Interviewer: The target is importin subunit alpha-7 from Brugia: MELFGPMMPINQKREIMWILSNIAAGSQRQIDLLFETNDIVEILTDTFFYDDYRIRKEIGWTVINALTGASGNRSRWLCASNVLSIVPHVLNMYAEHDLIERTLDACELLIEKQFNYFFILENYQIMEALRQIAQNQNNCYDIHVKVGYIGYH

The starting design is a 71-residue minibinder: SNDLLILVGVFQLAGKRDDIPDAGSFEVLEIEPIPGTDDRYRVTIELADGSEVTLTARVEDGEVTILEVTN

Co-folded model of the target and the binder:
């Protein structure tokens, strides 16, 4: 996986990850093409868990954009893949209020409209991250409201 | 696999070309290896106006170049 290996300069990694986040924000066809590329899930997960915070944040956006915009079949595939393991860690990026809000929107979408509630509600790490968000008094009002909605399900 | 390299490379390079009209916003529709080559790919993109453009891309030592544009 030399494309995103330790020898790649950080500015090049940031540009590539920014491109991936924009592709994931595109049409369902773009999301499908991205996740049909070989090893994409392994590349995203390996990079997320071992790279610089700024790179990890862009991967967080890529995953959340994909989960939000994907077709029903693709969203189920994503939820069943290792890429879902990124979600609880994105929820733990406490300073990233916009990213957290979009991640909560994705969780709500997956539960209510894509019928992927099993992958969310039975995921201990996601539900623990949601509990920690609910306990953090520094979060803005909108984040607490969203966590409350997810918690009722 | 060269598919991710090609996908990223097209987004990095296509907007810089004079022979791709309105390349500020496009989607990649397909990436196909060109038979008889080890390093060349046919890439189909869709522009904002719905028209399709075909690119020939090459990967050499992890680097992508666009060799040809066919409208």
């Amino acid at each position: 996986m030399e494309l995103f290996g330790p020898m790649m300069p950080i500015n090049q990694k940031r540009e590539i990850m920014w491109i991936l986040s924009n592709i994931a924000a595109g049409s369902q066809r773009q999301i499908d093409l991205l996740f049909e590329t070989n090893d994409i899930v392994e590349i995203l997960t390996d990079t997320f868990f071992y790279d610089d915070y700024r790179i990890r944040k862009e991967i967080g956006w890529t995953v959340i954009n994909a989960l939000t915009g994907a077709s029903g079949n693709r969203s189920r595939w994503l939820c069943a893949s290792n890429v879902l393991s990124i979600v609880p860690h994105v929820l733990n990026m406490y300073a990233e209020h916009d990213l957290i809000e979009r991640t909560l929107d994705a969780c709500e979408l997956l539960i209510e409209k894509q019928f992927n509630y099993f992958f969310i509600l039975e995921n201990y790490q996601i539900m623990e991250a949601l509990r920690q968000i609910a306990q953090n008094q520094n979060n803005c009002y909108d984040i607490h409201v969203k966590v409350g909605y997810i918690g009722y399900h | 696999s060269n598919d991710l390299l090609i996908l990223v490379g097209v987004f990095q390079l296509a907007g810089k070309r004079d022979d791709i009209p309105d390349a500020g916003s496009f989607e990649v529709l397909e990436i196909e290896p060109i038979p008889g080559t080890d390093d060349r790919y046919r890439v189909t993109i869709e522009l904002a106006d719905g028209s399709e453009v075909t690119l020939t891309a090459r990967v050499e030592d992890g680097e992508v170049t666009i060799l040809e544009v066919t409208n």

How does it sit?

Designer: Its first helix lays L4, L5, L7, V8 and F11 against a hydrophobic patch comprising target L3, I16, I19, I23, L34 and I40. Alongside, binder strand residues E27 and V28 hydrogen-bond to target S27 and Q30. All structures and outcomes here are computed rather than measured.

Interviewer: Does the first step, S1Q/F11P, push predicted affinity up or down?

Designer: Far down. Position 1 leaves target N38, and proline loses the phenylalanine's contacts with target I19 and I23. It probably also distorts the helix.

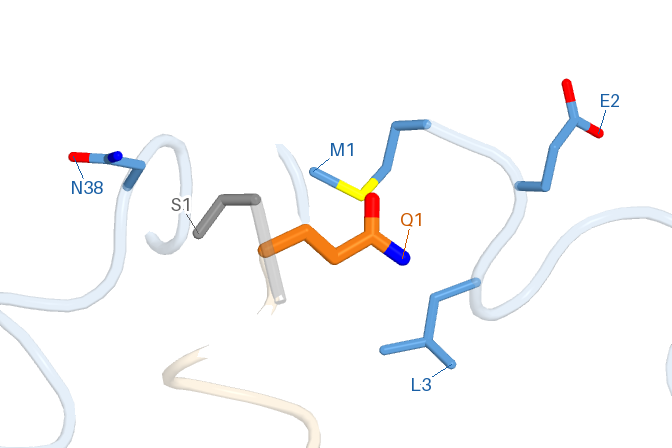
S1Q near target M1, E2, L3 and N38, with the old side chain gray, the new orange and target residues blue. These views use one predicted model apiece and draw its polar contacts as dashes; the text follows the consensus of the predictions, so the two can differ.

Interviewer: Back on the starting design, good or bad for binding: L4Q/L7T/E27R?

Designer: Very bad, by prediction. The model finds no reliable placement. Both leucines touched hydrophobic target residues, so polar replacements plausibly cost burial, though E27R may contribute.

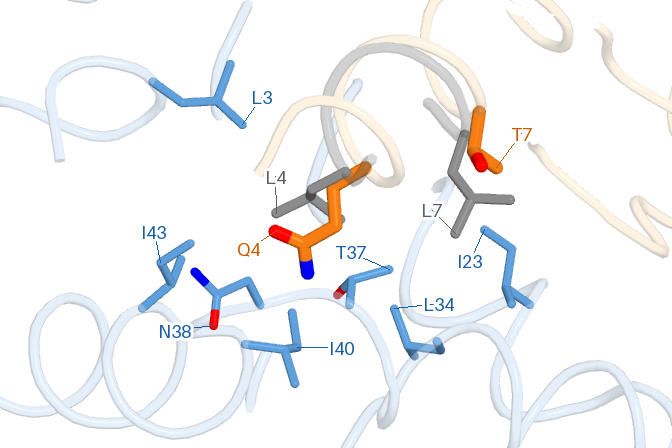
L4Q/L7T overlaid on the earlier pose, near target L3, I23, L34 and I40.

Interviewer: So if I introduce F11Y/E27M, does binding go down?

Designer: Yes, it is predicted to drop. Tyrosine still meets target I19 and I23, but methionine loses the hydrogen bonds to target S27, which may be the cost.

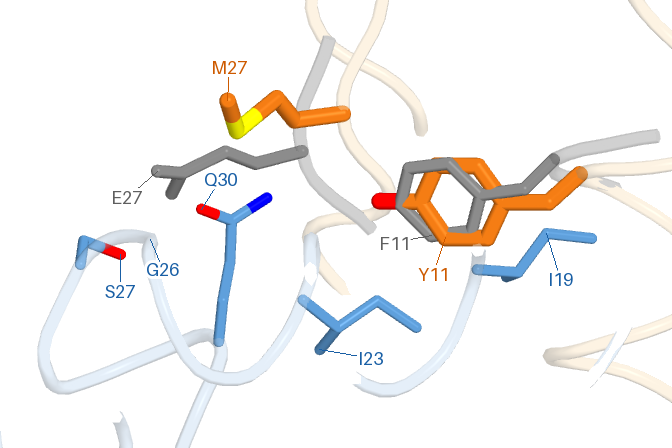
F11Y/E27M near target I19, I23, S27 and Q30.

Interviewer: Does L4G/E27Q make this a weaker binder?

Designer: Yes, weaker in the model. Glycine's backbone bonds to target T37, but it has no side chain to cover target L3 and I40. Glutamine only grazes target S27 and Q30.

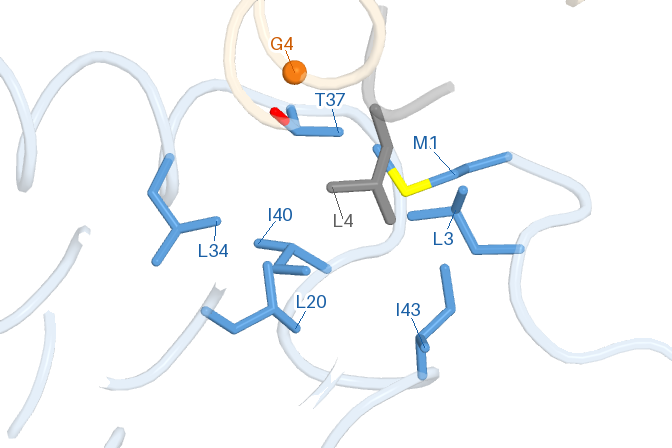
L4G near target L3, T37 and I40.

Interviewer: Which way does Q12T/L29E move affinity?

Designer: Down, by prediction. The shorter threonine on the helix hardly reaches target I19. Binder E29 makes a backbone hydrogen bond to target R29, where leucine packed, but binder E27 loses its bond to target S27's backbone.

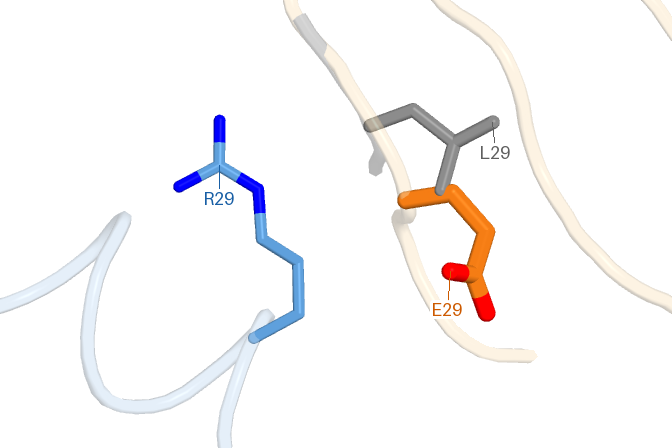
L29E beside target R29.

Interviewer: Is S1G/L4E good or bad for binding?

Designer: Bad, as modelled. Glycine gains a backbone hydrogen bond to target D39, but glutamate gives up leucine's hydrophobic contacts and sits near that same aspartate, probably repelling it.

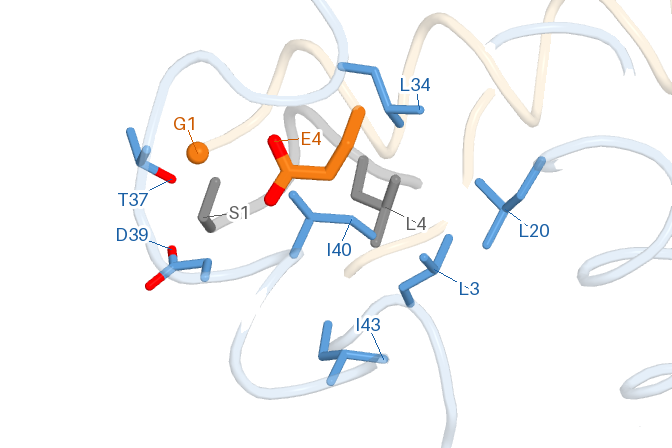
S1G/L4E near target L3, T37, D39 and I40.

Interviewer: With Q12E/L29A, does binding fall?

Designer: Yes, predicted binding falls steeply. Glutamate still touches target I19 but brings negative charge near target E15, a likely penalty. Alanine trades packing against target R29 for a backbone hydrogen bond.

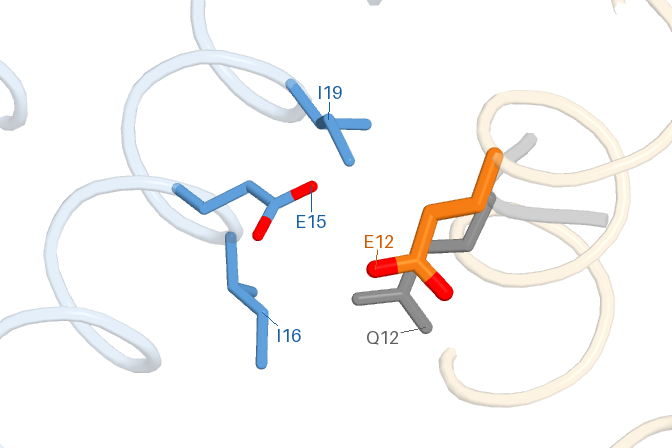
Q12E near target E15, I16 and I19.

Interviewer: Does L4Y/Q12R/V28N weaken the binder?

Designer: Yes, greatly, in the model. Tyrosine moves to target F4 and I43, and arginine forms a salt bridge with target E15. Asparagine, however, loses valine's backbone bond to target Q30 and its contact with target L33, perhaps unseating the strand.

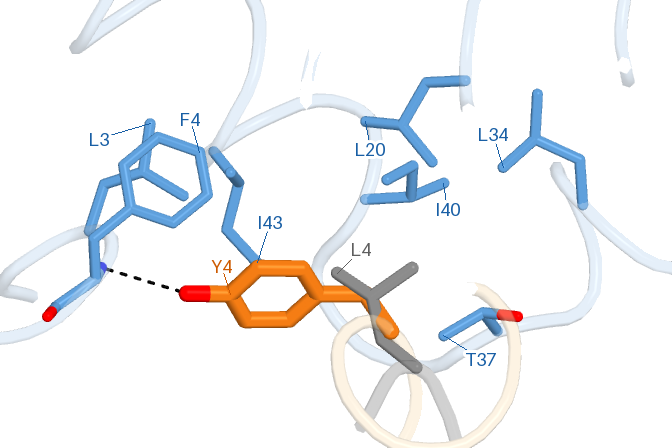
L4Y near target L3, F4, I40 and I43.

Interviewer: I'd welcome your opinion on G9A/G15D: up or down?

Designer: Predicted affinity goes down. Neither helix position 9 nor loop position 15 consistently touches the target before or after, so the contacts don't explain it.

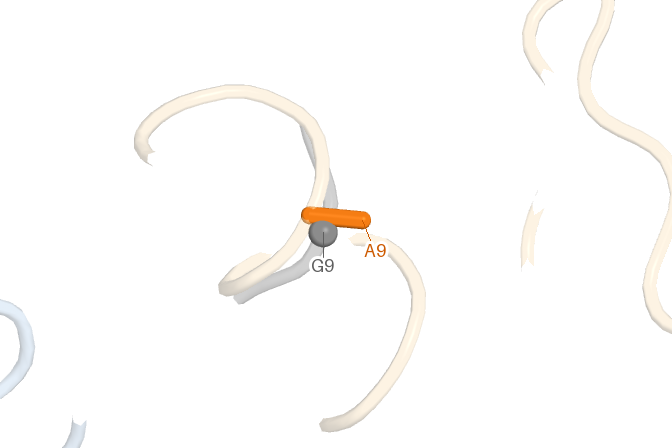
G9A, with no target residue close enough to draw.

Interviewer: Good or bad for binding: S1T/Q12Y/V28T?

Designer: Very bad in the prediction, with no trustworthy pose. The original residues touched target N38, I19 and L33. Threonine may suit that leucine less than valine does, but no mutation can be singled out.

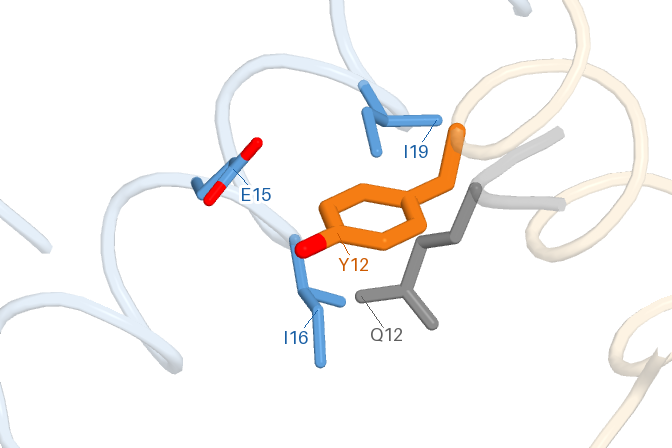
Q12Y near target E15, I16 and I19.

Interviewer: If I introduce V8F/V28I/L29A, does binding drop?

Designer: Yes, a large drop is predicted, and the placement becomes uncertain. Binder V8 rested against target I16, where a phenyl ring might not fit, though the strand mutations could matter too.

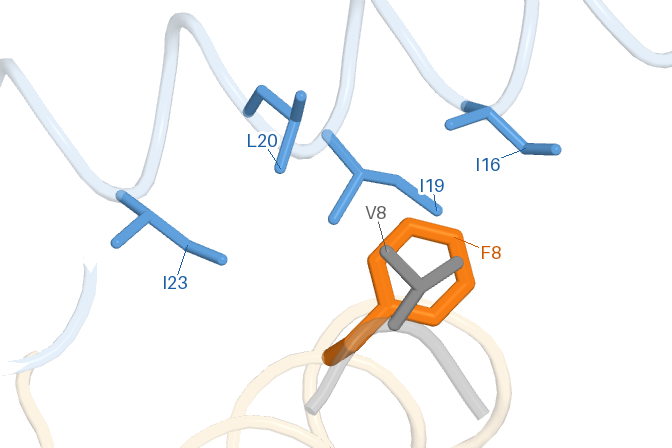
V8F near target I16, I19, L20 and I23.

Interviewer: Does D3F/L7V make it weaker?

Designer: Yes, much weaker, as computed. Position 3 leaves target T37 for I23, L33 and L34, largely binder L7's former site, while valine moves to target I19 and L20. The pose shifts and binder F11 loses target I23, suggesting that new hydrophobic contacts can displace useful ones.

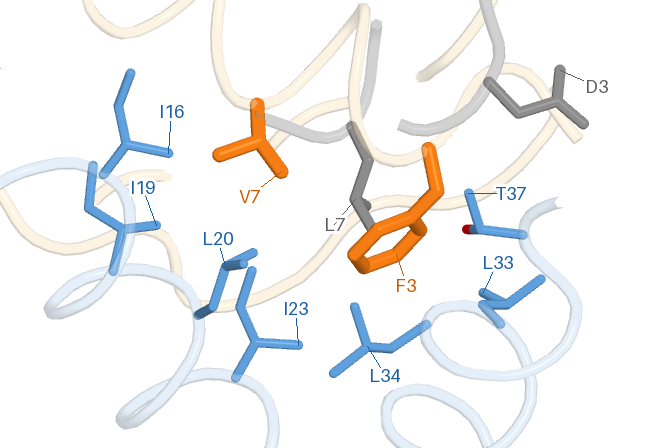
D3F/L7V near target I19, L20, I23, L33 and L34.

Interviewer: Does E27H/V28Y send affinity up or down?

Designer: Far down, in the model. Histidine loses the hydrogen bonds to target S27, and tyrosine lies against target R29 instead of Q30 and L33. These rings may be too bulky for the strand to seat.

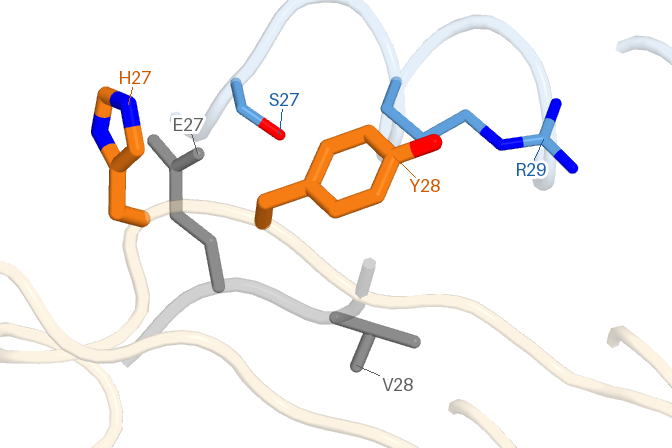
E27H/V28Y near target S27 and R29, with the old binder overlaid on the new pose.

Interviewer: Good or bad for binding: D3T/E27D?

Designer: Good, by prediction, and it becomes the running best. Threonine only brushes target L33 and T37, while aspartate loses glutamate's hydrogen bonds. Binder L7 exchanges target I23 for L33. These contacts don't readily explain the gain, though removing negative charge near target E36 might help.

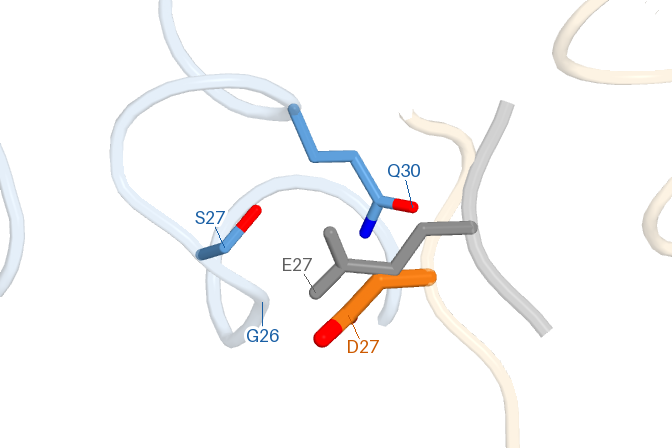
E27D near target G26, S27 and Q30.

Interviewer: If I add L4F/L5V/L7V to that, does binding go down?

Designer: Yes, it is expected to drop. The binder adopts a different pose, with phenylalanine reaching target L20 and I43. Position 5 loses target L3, and position 7 moves from target L33 and L34 to I19 and L20. The leucines may fit the patch better, and they stay.

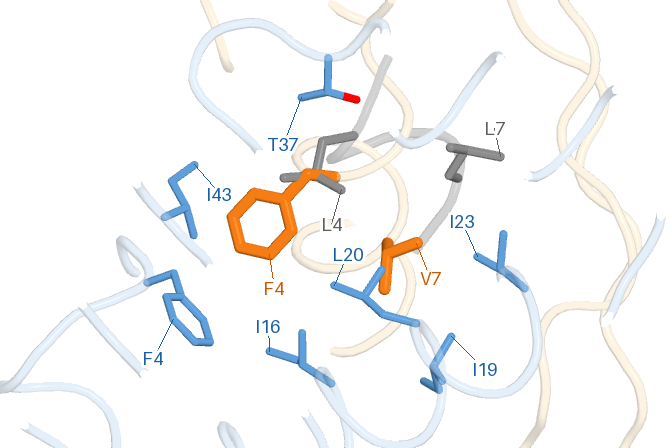
L4F/L7V near target F4, I19, L20 and I43.

Interviewer: Does Q12R/L29E/E60V weaken the running best?

Designer: No, predicted binding is stronger, so these mutations are kept. Binder E29 retains the backbone bond to target R29, packs against it and adds a hydrogen bond to target S27. Arginine only skims target E15, I16 and I19, and binder V60, on the third strand, makes no lasting contact. Complementary charges may help, but L29E also appeared with Q12T, and Q12R with L4Y/V28N, in losing steps, so neither earns sole credit.

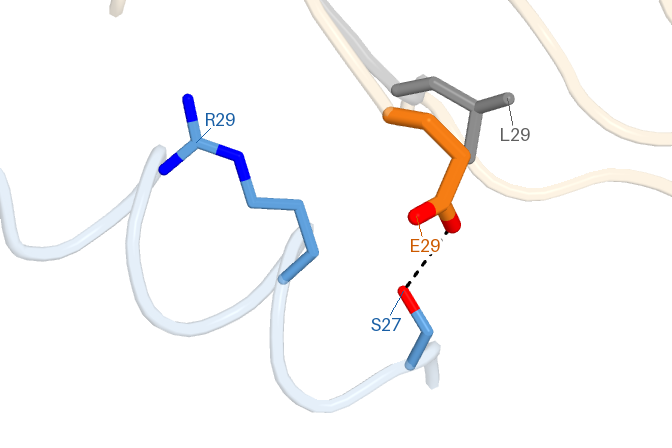
L29E near target S27 and R29.

Interviewer: Which design is best overall?

Designer: The one carrying D3T/Q12R/E27D/L29E/E60V, predicted to bind far better than the start, with a confidently modelled interface: SNTLLILVGVFRLAGKRDDIPDAGSFDVEEIEPIPGTDDRYRVTIELADGSEVTLTARVVDGEVTILEVTN

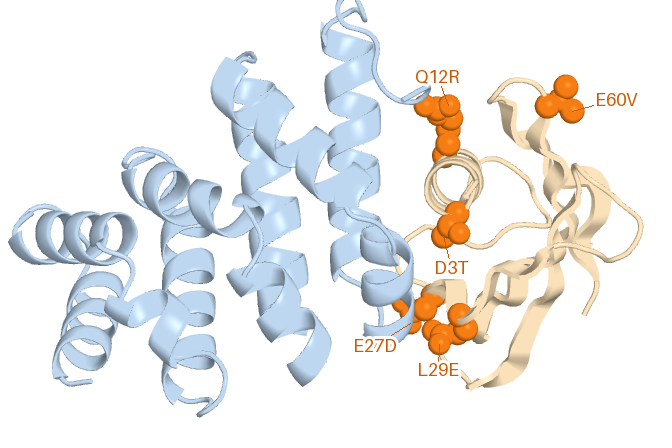
The final complex, with the target pale blue, the binder pale orange and side chains changed from the start as orange spheres.

Interviewer: What does this target want from a binder?

Designer: The predictions favor a hydrophobic helix face beside an acidic strand. On the helix, keep leucines at 4, 5 and 7 and valine at 8 to cover target L3, I23, L33, L34 and I40, with F11 against target N22, I23 and Q30. Small hydroxyl-bearing residues at binder positions 1 and 3 hydrogen-bond to target E36, and binder K16 pairs with target E15.

On the strand, D27 and E29 bond to target S27, V28 offers its backbone to target Q30, and E29 and E30 engage target R29.

Since mutations always come in groups, the cautions are inferences. The predictions disfavor proline in the helix, polar or resized replacements for its leucines and valine, negative charge facing target E15 or D39, and replacing binder V28.